# Fitting a nanobody to a HicB-like antitoxin

The target is a bacterial protein containing a HicB-like antitoxin domain: MRYLVVIEKGSDNYSAYLPDVPGCVAAGRTPEETLQLLAEALELHLEGLKEDGLPIPTPTSVANYIEIEHVSAG

The binder is a 116-residue nanobody that starts as: QLQLVESGGGLVQAGGSLRLSCTASGSTALMGWFRQGPGKEREFVAVINVDSGSTYYVDSVKGRFTISRDNAKNTLYLQMNSLKSEDTAVYYCAAIAASDYSGKYWGKGTRVTVSS

A model of the two together, with the target as the first chain:
Amino acid sequence: MRYLVVIEKGSDNYSAYLPDVPGCVAAGRTPEETLQLLAEALELHLEGLKEDGLPIPTPTSVANYIEIEHVSAG
Amino acid sequence: QLQLVESGGGLVQAGGSLRLSCTASGSTALMGWFRQGPGKEREFVAVINVDSGSTYYVDSVKGRFTISRDNAKNTLYLQMNSLKSEDTAVYYCAAIAASDYSGKYWGKGTRVTVSS
Repeated sequence: MRYLVVIEKGSDNYSAYLPDVPGCVAAGRTPEETLQLLAEALELHLEGLKEDGLPIPTPTSVANYIEIEHVSAG
Repeated sequence: QLQLVESGGGLVQAGGSLRLSCTASGSTALMGWFRQGPGKEREFVAVINVDSGSTYYVDSVKGRFTISRDNAKNTLYLQMNSLKSEDTAVYYCAAIAASDYSGKYWGKGTRVTVSS
């Protein structure tokens, strides 16, 4: 099972969240550190849901890119 | 130790608007809002990256709530429009400190009551 992660660059850090797991977030100094911290937070979050007998969120999000032709004014 | 102080809660009629504030005592990397309704578990509402300004919302508030920040005042806002009775909750400010990224901090909460 896998969840989509969004990592965003800030001025001095990175942040990350999972669209299908609201409230599970992390920040870090590099994309790799941020993803590691998010993975740790996610594991704890999902373990808590399982221990409480609550449903595990279903991954439903996907990401894609759209190519846009940049029209010059001349 | 990072301190978070919320304000702006109150009683408002359905369809109305309310603006919450949260002032942080130190530098933050992420700030957000959570809420806990009567008899419910605390749920995520919205988060903002302090540096980039990027935001993320739970689906139930998209188009109605706006998270924003005033960097000069070190203050987080939640503008709540088109309020519904199900928005009734204690709203909590939360943050990840910029001094380390593993620490999470919470305010004491501010109560919002939406009457029909």

The target site centres on strand residues E8, S15 to Y17 and V25 to G28. Loops contribute G10, S11, N13, P22 to C24 and R29, while helices add L37 and D52. Numbering is sequential along each chain and follows no antibody scheme.

All structures and binding outcomes here are computed, not measured. Each mutant edits the best design so far, beginning with the starting nanobody, which has no reliable pose on the target.

## Y56->L

Problem: Binder Y56 has no established contacts. Would Y56->L hurt how this binder sticks?

Solution: No, likely no real effect. The modelled pose remains uncertain, and the edit is dropped.

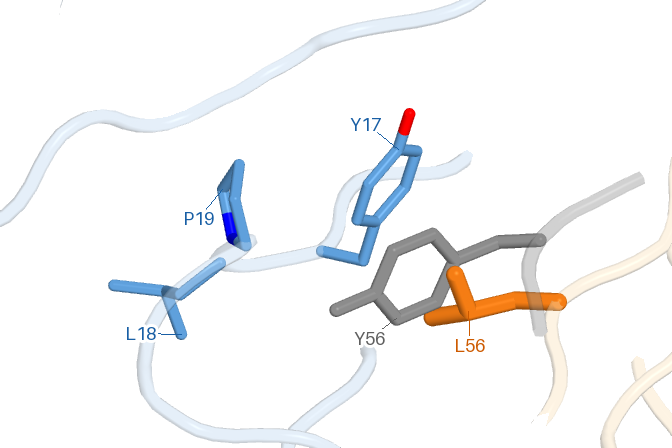
Y56->L near target Y17, L18 and P19, with the old side chain gray, the new one orange and target residues blue. Each close-up shows one of several predicted models, with close polar atoms joined by dashes; the text counts only contacts that most of the models share.

## A29->M + D51->H

Problem: Neither binder residue has known partners. How would A29->M + D51->H change the interaction?

Solution: The pair is predicted to weaken it and is discarded. There is still no dependable pose to explain why.

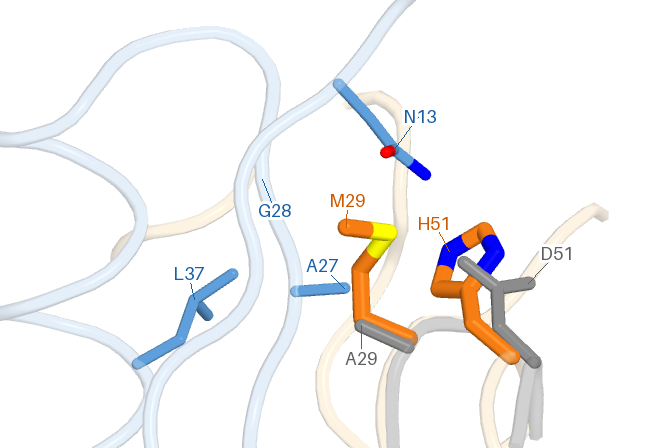
A29->M + D51->H near target N13, A27, G28 and L37, with the old binder laid onto the new pose.

## Y56->I + A97->S

Problem: With the binder still unplaced, would Y56->I + A97->S be a gain or a loss for binding?

Solution: A predicted gain, and both edits carry forward. A pose emerges with binder I56 against target Y17, while binder S97 makes no lasting contact. Isoleucine's branching may suit that ring better than leucine's, but this mutant cannot separate the two edits.

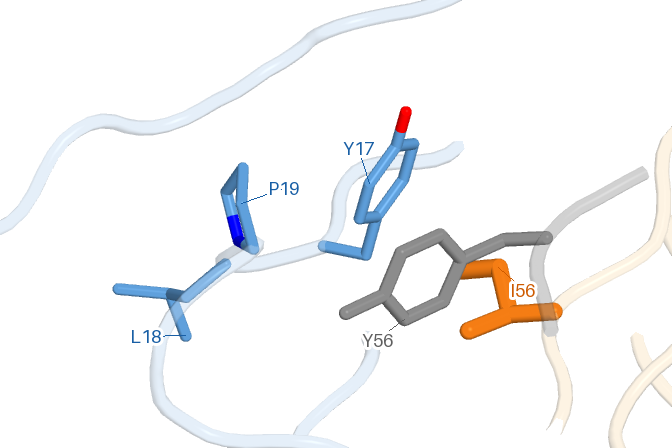
Y56->I beside target Y17, L18 and P19.

## L30->Y + Y101->Q

Problem: Binder L30 rests on target S15, V25, A26 and A27, and binder Y101 covers target N13, A27, G28 and R29. Would L30->Y + Y101->Q hurt binding?

Solution: Yes, it's predicted to hurt badly, so neither edit stays. The pose becomes uncertain, and either change could be responsible.

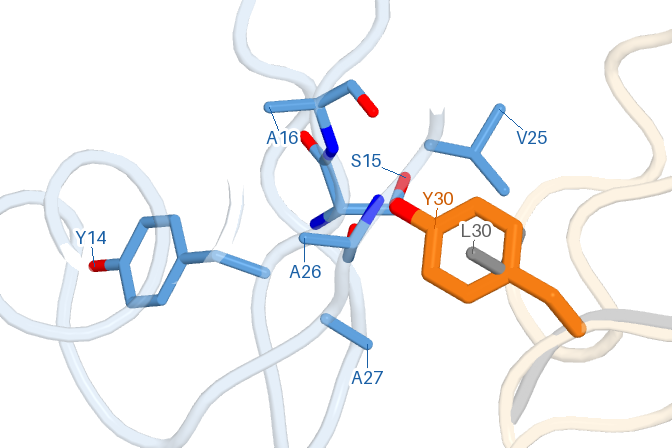
L30->Y near target S15 and V25 to A27, overlaid on the earlier pose.

## Y101->R

Problem: Binder Y101 lies across target N13 and A27 to R29. How would Y101->R change the interaction?

Solution: It is expected to weaken it greatly, so tyrosine stays. No reliable pose remains. A flexible chain probably cannot replace the flat ring, and a positive charge near target R29 may add repulsion.

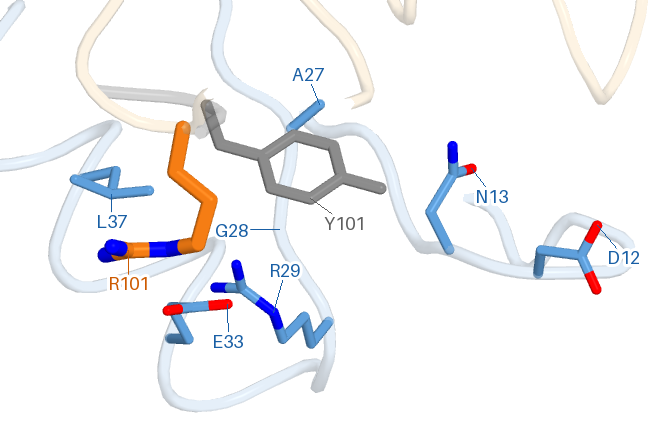
Y101->R near target N13 and A27 to R29, overlaid on the earlier pose.

## Y101->M

Problem: Methionine offers an uncharged replacement for the ring on target A27 and G28. Would Y101->M be a gain or a loss?

Solution: A large predicted loss, and the edit is rejected. The binder again cannot be placed, suggesting that hydrophobicity alone is insufficient here.

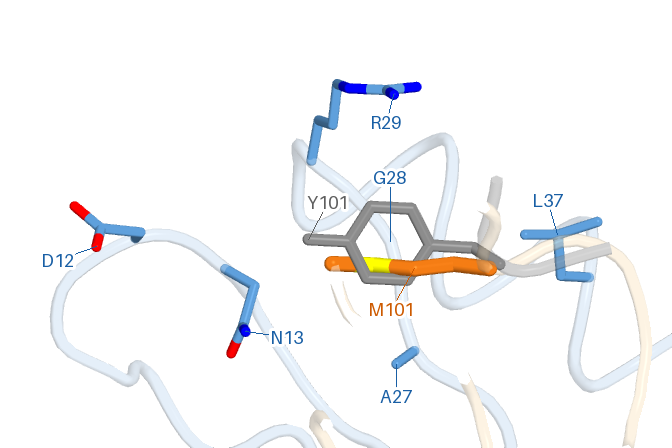
Y101->M near target N13, A27, G28 and R29.

## L30->W + S54->H

Problem: Binder L30 touches target S15 and V25 to A27, while binder S54 hydrogen-bonds to target E8. Would L30->W + S54->H hurt binding?

Solution: No, it's actually predicted to help a great deal, and both edits are kept. Binder W30 sits on target S15 and V25 and hydrogen-bonds to the A26 backbone. Binder H54 retains the bond to target E8 and meets Y17, while binder I56 now reaches target P22. Both new rings combine packing with hydrogen bonding, which may explain their joint benefit.

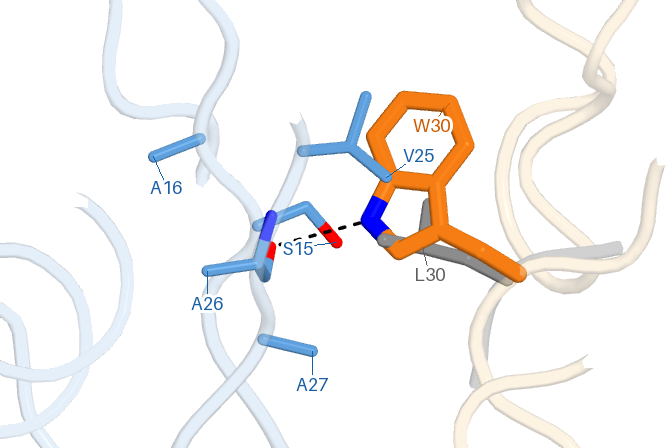
L30->W beside target S15, A16 and V25 to A27.

## I56->Y

Problem: Binder I56 nestles against target Y17 and P22. How would the reversion I56->Y change the interaction?

Solution: It would weaken it, by prediction, so isoleucine stays. Tyrosine keeps target Y17 but loses P22. Binder W30 gains contact with target Y17 as binder H54 loses it, and binder D51 loses its bond to target S11. The larger side chain probably shifts the fit.

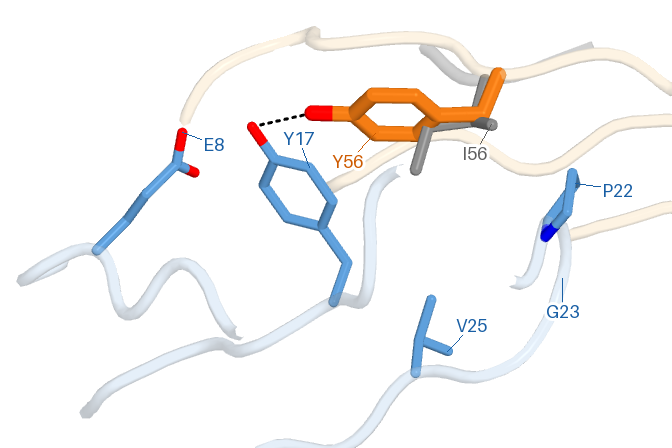
I56->Y among target E8, Y17, P22, G23 and V25.

## Y101->W

Problem: Binder Y101 still covers target N13 and A27 to R29. Would Y101->W be a gain or a loss?

Solution: A computed loss, so it is dropped. Tryptophan covers the same residues, but binder V47 leaves target V25 and binder D51 loses its bond to target S11. The bigger ring may fit locally at the expense of contacts elsewhere.

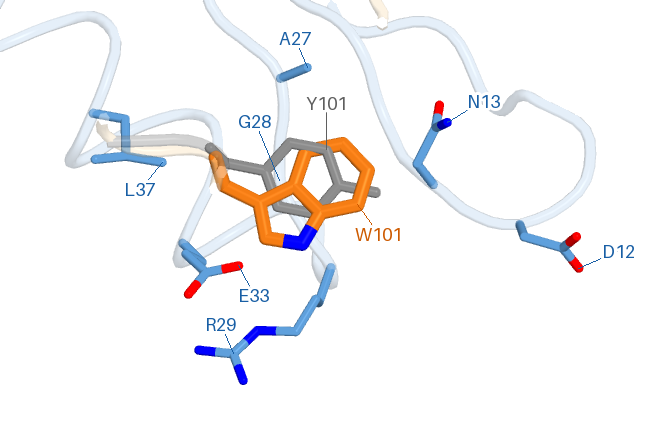
Y101->W near target N13, A27, G28 and R29.

## D51->N + Y101->I

Problem: Binder D51 hydrogen-bonds to the backbone and side chain of target S11, and binder Y101 spans target N13 and A27 to R29. Would D51->N + Y101->I hurt binding?

Solution: Yes, it's predicted to hurt severely, and neither is kept. Binder N51 bonds to target N13 instead, binder I101 reaches only target A27 and G28, and binder V47 loses target V25. Both the redirected bond and the reduced coverage could contribute.

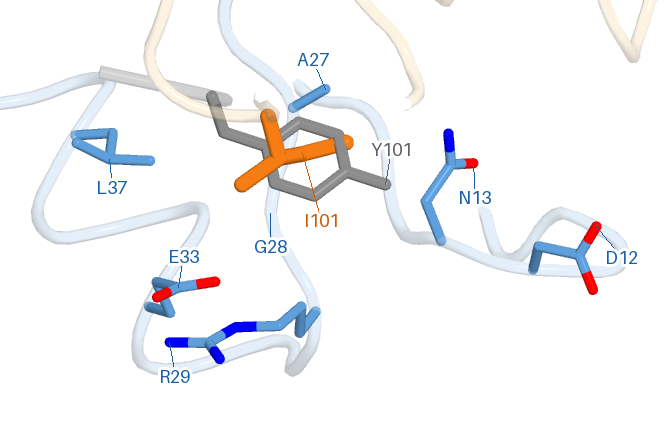
Y101->I near target N13, A27, G28 and R29.

## V47->W

Problem: Binder V47 leans on target V25. How would V47->W change the interaction?

Solution: It is predicted to strengthen it, and the edit carries forward. Tryptophan lies against target G23 and V25 and hydrogen-bonds to the G23 backbone. Glycine leaves its backbone accessible, which likely suits the indole ring and its NH. Elsewhere, binder S99 gains a backbone hydrogen bond to target R29, and binder I96 leaves target V25.

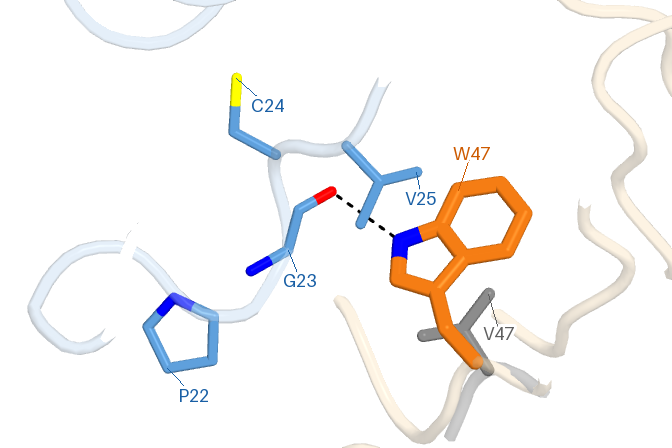
V47->W beside target P22 to V25.

## H54->S + I56->Y

Problem: Binder H54 bonds to target E8 and touches Y17, while binder I56 contacts target Y17 and P22. Would H54->S + I56->Y be a gain or a loss?

Solution: A large predicted loss, so both are discarded. Binder S54 has no stable partner and Y56 misses target P22, although binder I96 regains target V25. I56->Y alone costs less in an earlier background, hinting that the histidine matters too.

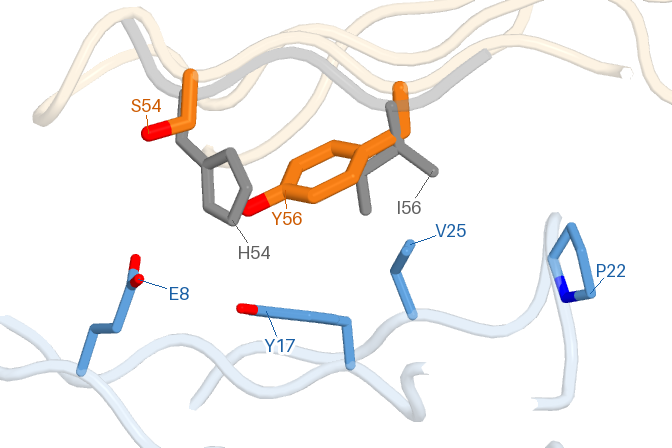
H54->S + I56->Y near target E8, Y17, P22 and V25.

## A29->Q + D51->L

Problem: Binder A29 grazes target N13 and A27, and binder D51 touches target G10 and bonds to the S11 backbone. Would A29->Q + D51->L hurt binding?

Solution: Yes, it's expected to hurt, and the pair is dropped. Binder Q29 hydrogen-bonds to target N13 and S15 and rests on A27, but binder L51 only brushes target S11 and N13. Binder S99 loses its bond to target R29, and binder Y101 its packing against target N13. These losses may outweigh glutamine's new contacts.

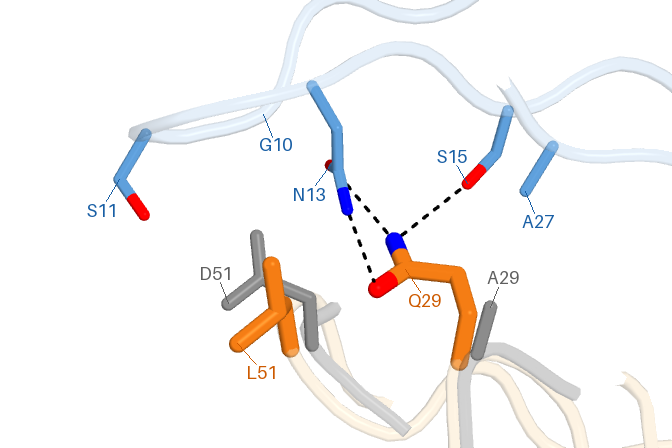
A29->Q + D51->L near target G10, S11, N13, S15 and A27.

## D100->E

Problem: Binder D100 just skims target R29. How would D100->E change the interaction?

Solution: It likely wouldn't change the predicted binding, so aspartate stays. Glutamate finds no steady partner. Hydrogen bonds from binder S99 to target R29 and binder Y101 to target N13 disappear, suggesting that they contribute little.

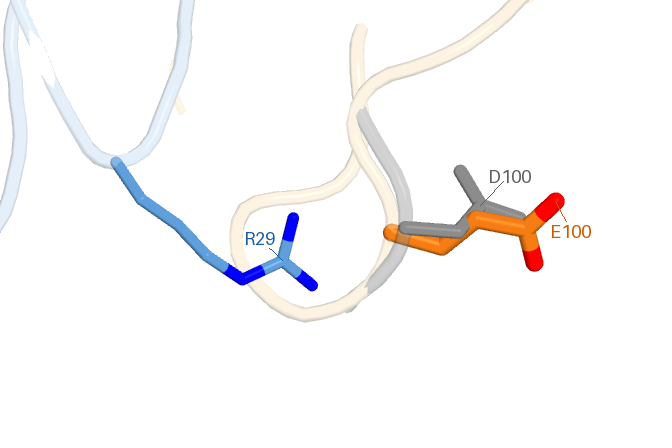
D100->E near target R29.

## S99->T

Problem: Binder S99 makes a backbone hydrogen bond to target R29. Would S99->T be a gain or a loss?

Solution: Neither one, as modelled, so serine stays. Threonine only grazes target R29, again suggesting that the bond is dispensable.

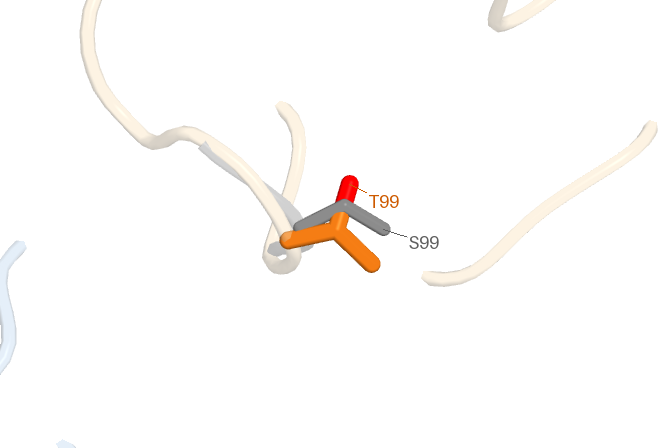
S99->T, with no target residue close enough to draw.

## I56->W

Problem: Binder I56 sits against target Y17 and P22. Would I56->W hurt binding?

Solution: Yes, it's predicted to hurt greatly, and it is rejected. Tryptophan keeps target Y17 but trades P22 for P19, while binder I96 meets target V25 and A26. As with tyrosine, extra bulk probably displaces the binder.

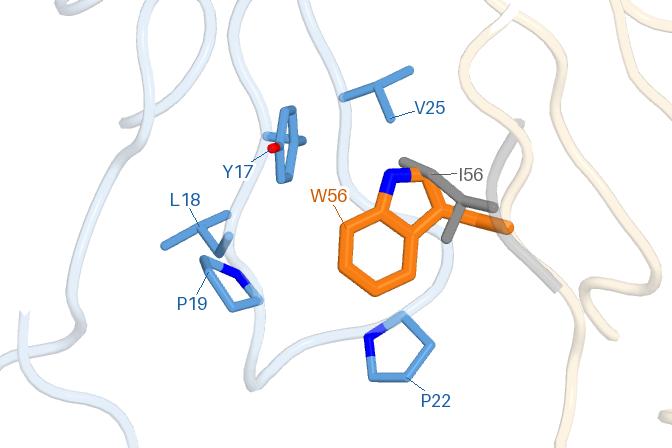
I56->W among target Y17, L18, P19, P22 and V25.

## The resulting design

The best design overall carries L30->W + V47->W + S54->H + Y56->I + A97->S and is predicted to bind far better than the start, with a confidently modelled interface: QLQLVESGGGLVQAGGSLRLSCTASGSTAWMGWFRQGPGKEREFVAWINVDSGHTIYVDSVKGRFTISRDNAKNTLYLQMNSLKSEDTAVYYCAAISASDYSGKYWGKGTRVTVSS

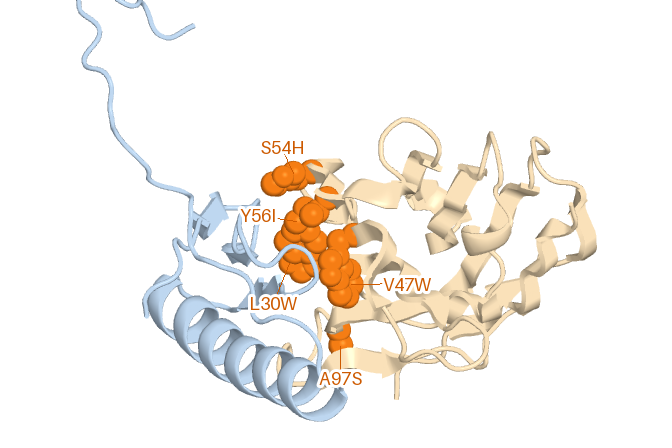
The final complex, with the target pale blue, the binder pale orange and side chains that differ from the start as orange spheres.

## What this target wants

The predictions favor rings that cover small target residues and can also hydrogen-bond. Binder W30 and W47 both meet target V25 and bond to the nearby backbone. Binder Y101 covers target A27 and G28, where it outperforms arginine, methionine and tryptophan.

Around target Y17, they favor compact binder I56, which also reaches target P22, and binder H54, which bonds to target E8. The benefits of binder W30 and H54 are not measured apart by any mutant. Binder D51 holds the target's S11 loop and seems worth keeping, though it is only ever edited in pairs.

Several contacts remain untested: binder F44 on target P22 and G23, binder N49 bonding to target S15, and binder E41 close to the like-charged target D52. Conservative edits at binder 99 and 100 make little computed difference. The predictions argue against bulky aromatics at binder 56, against replacing binder Y101, and against adding contacts that disturb the fit elsewhere.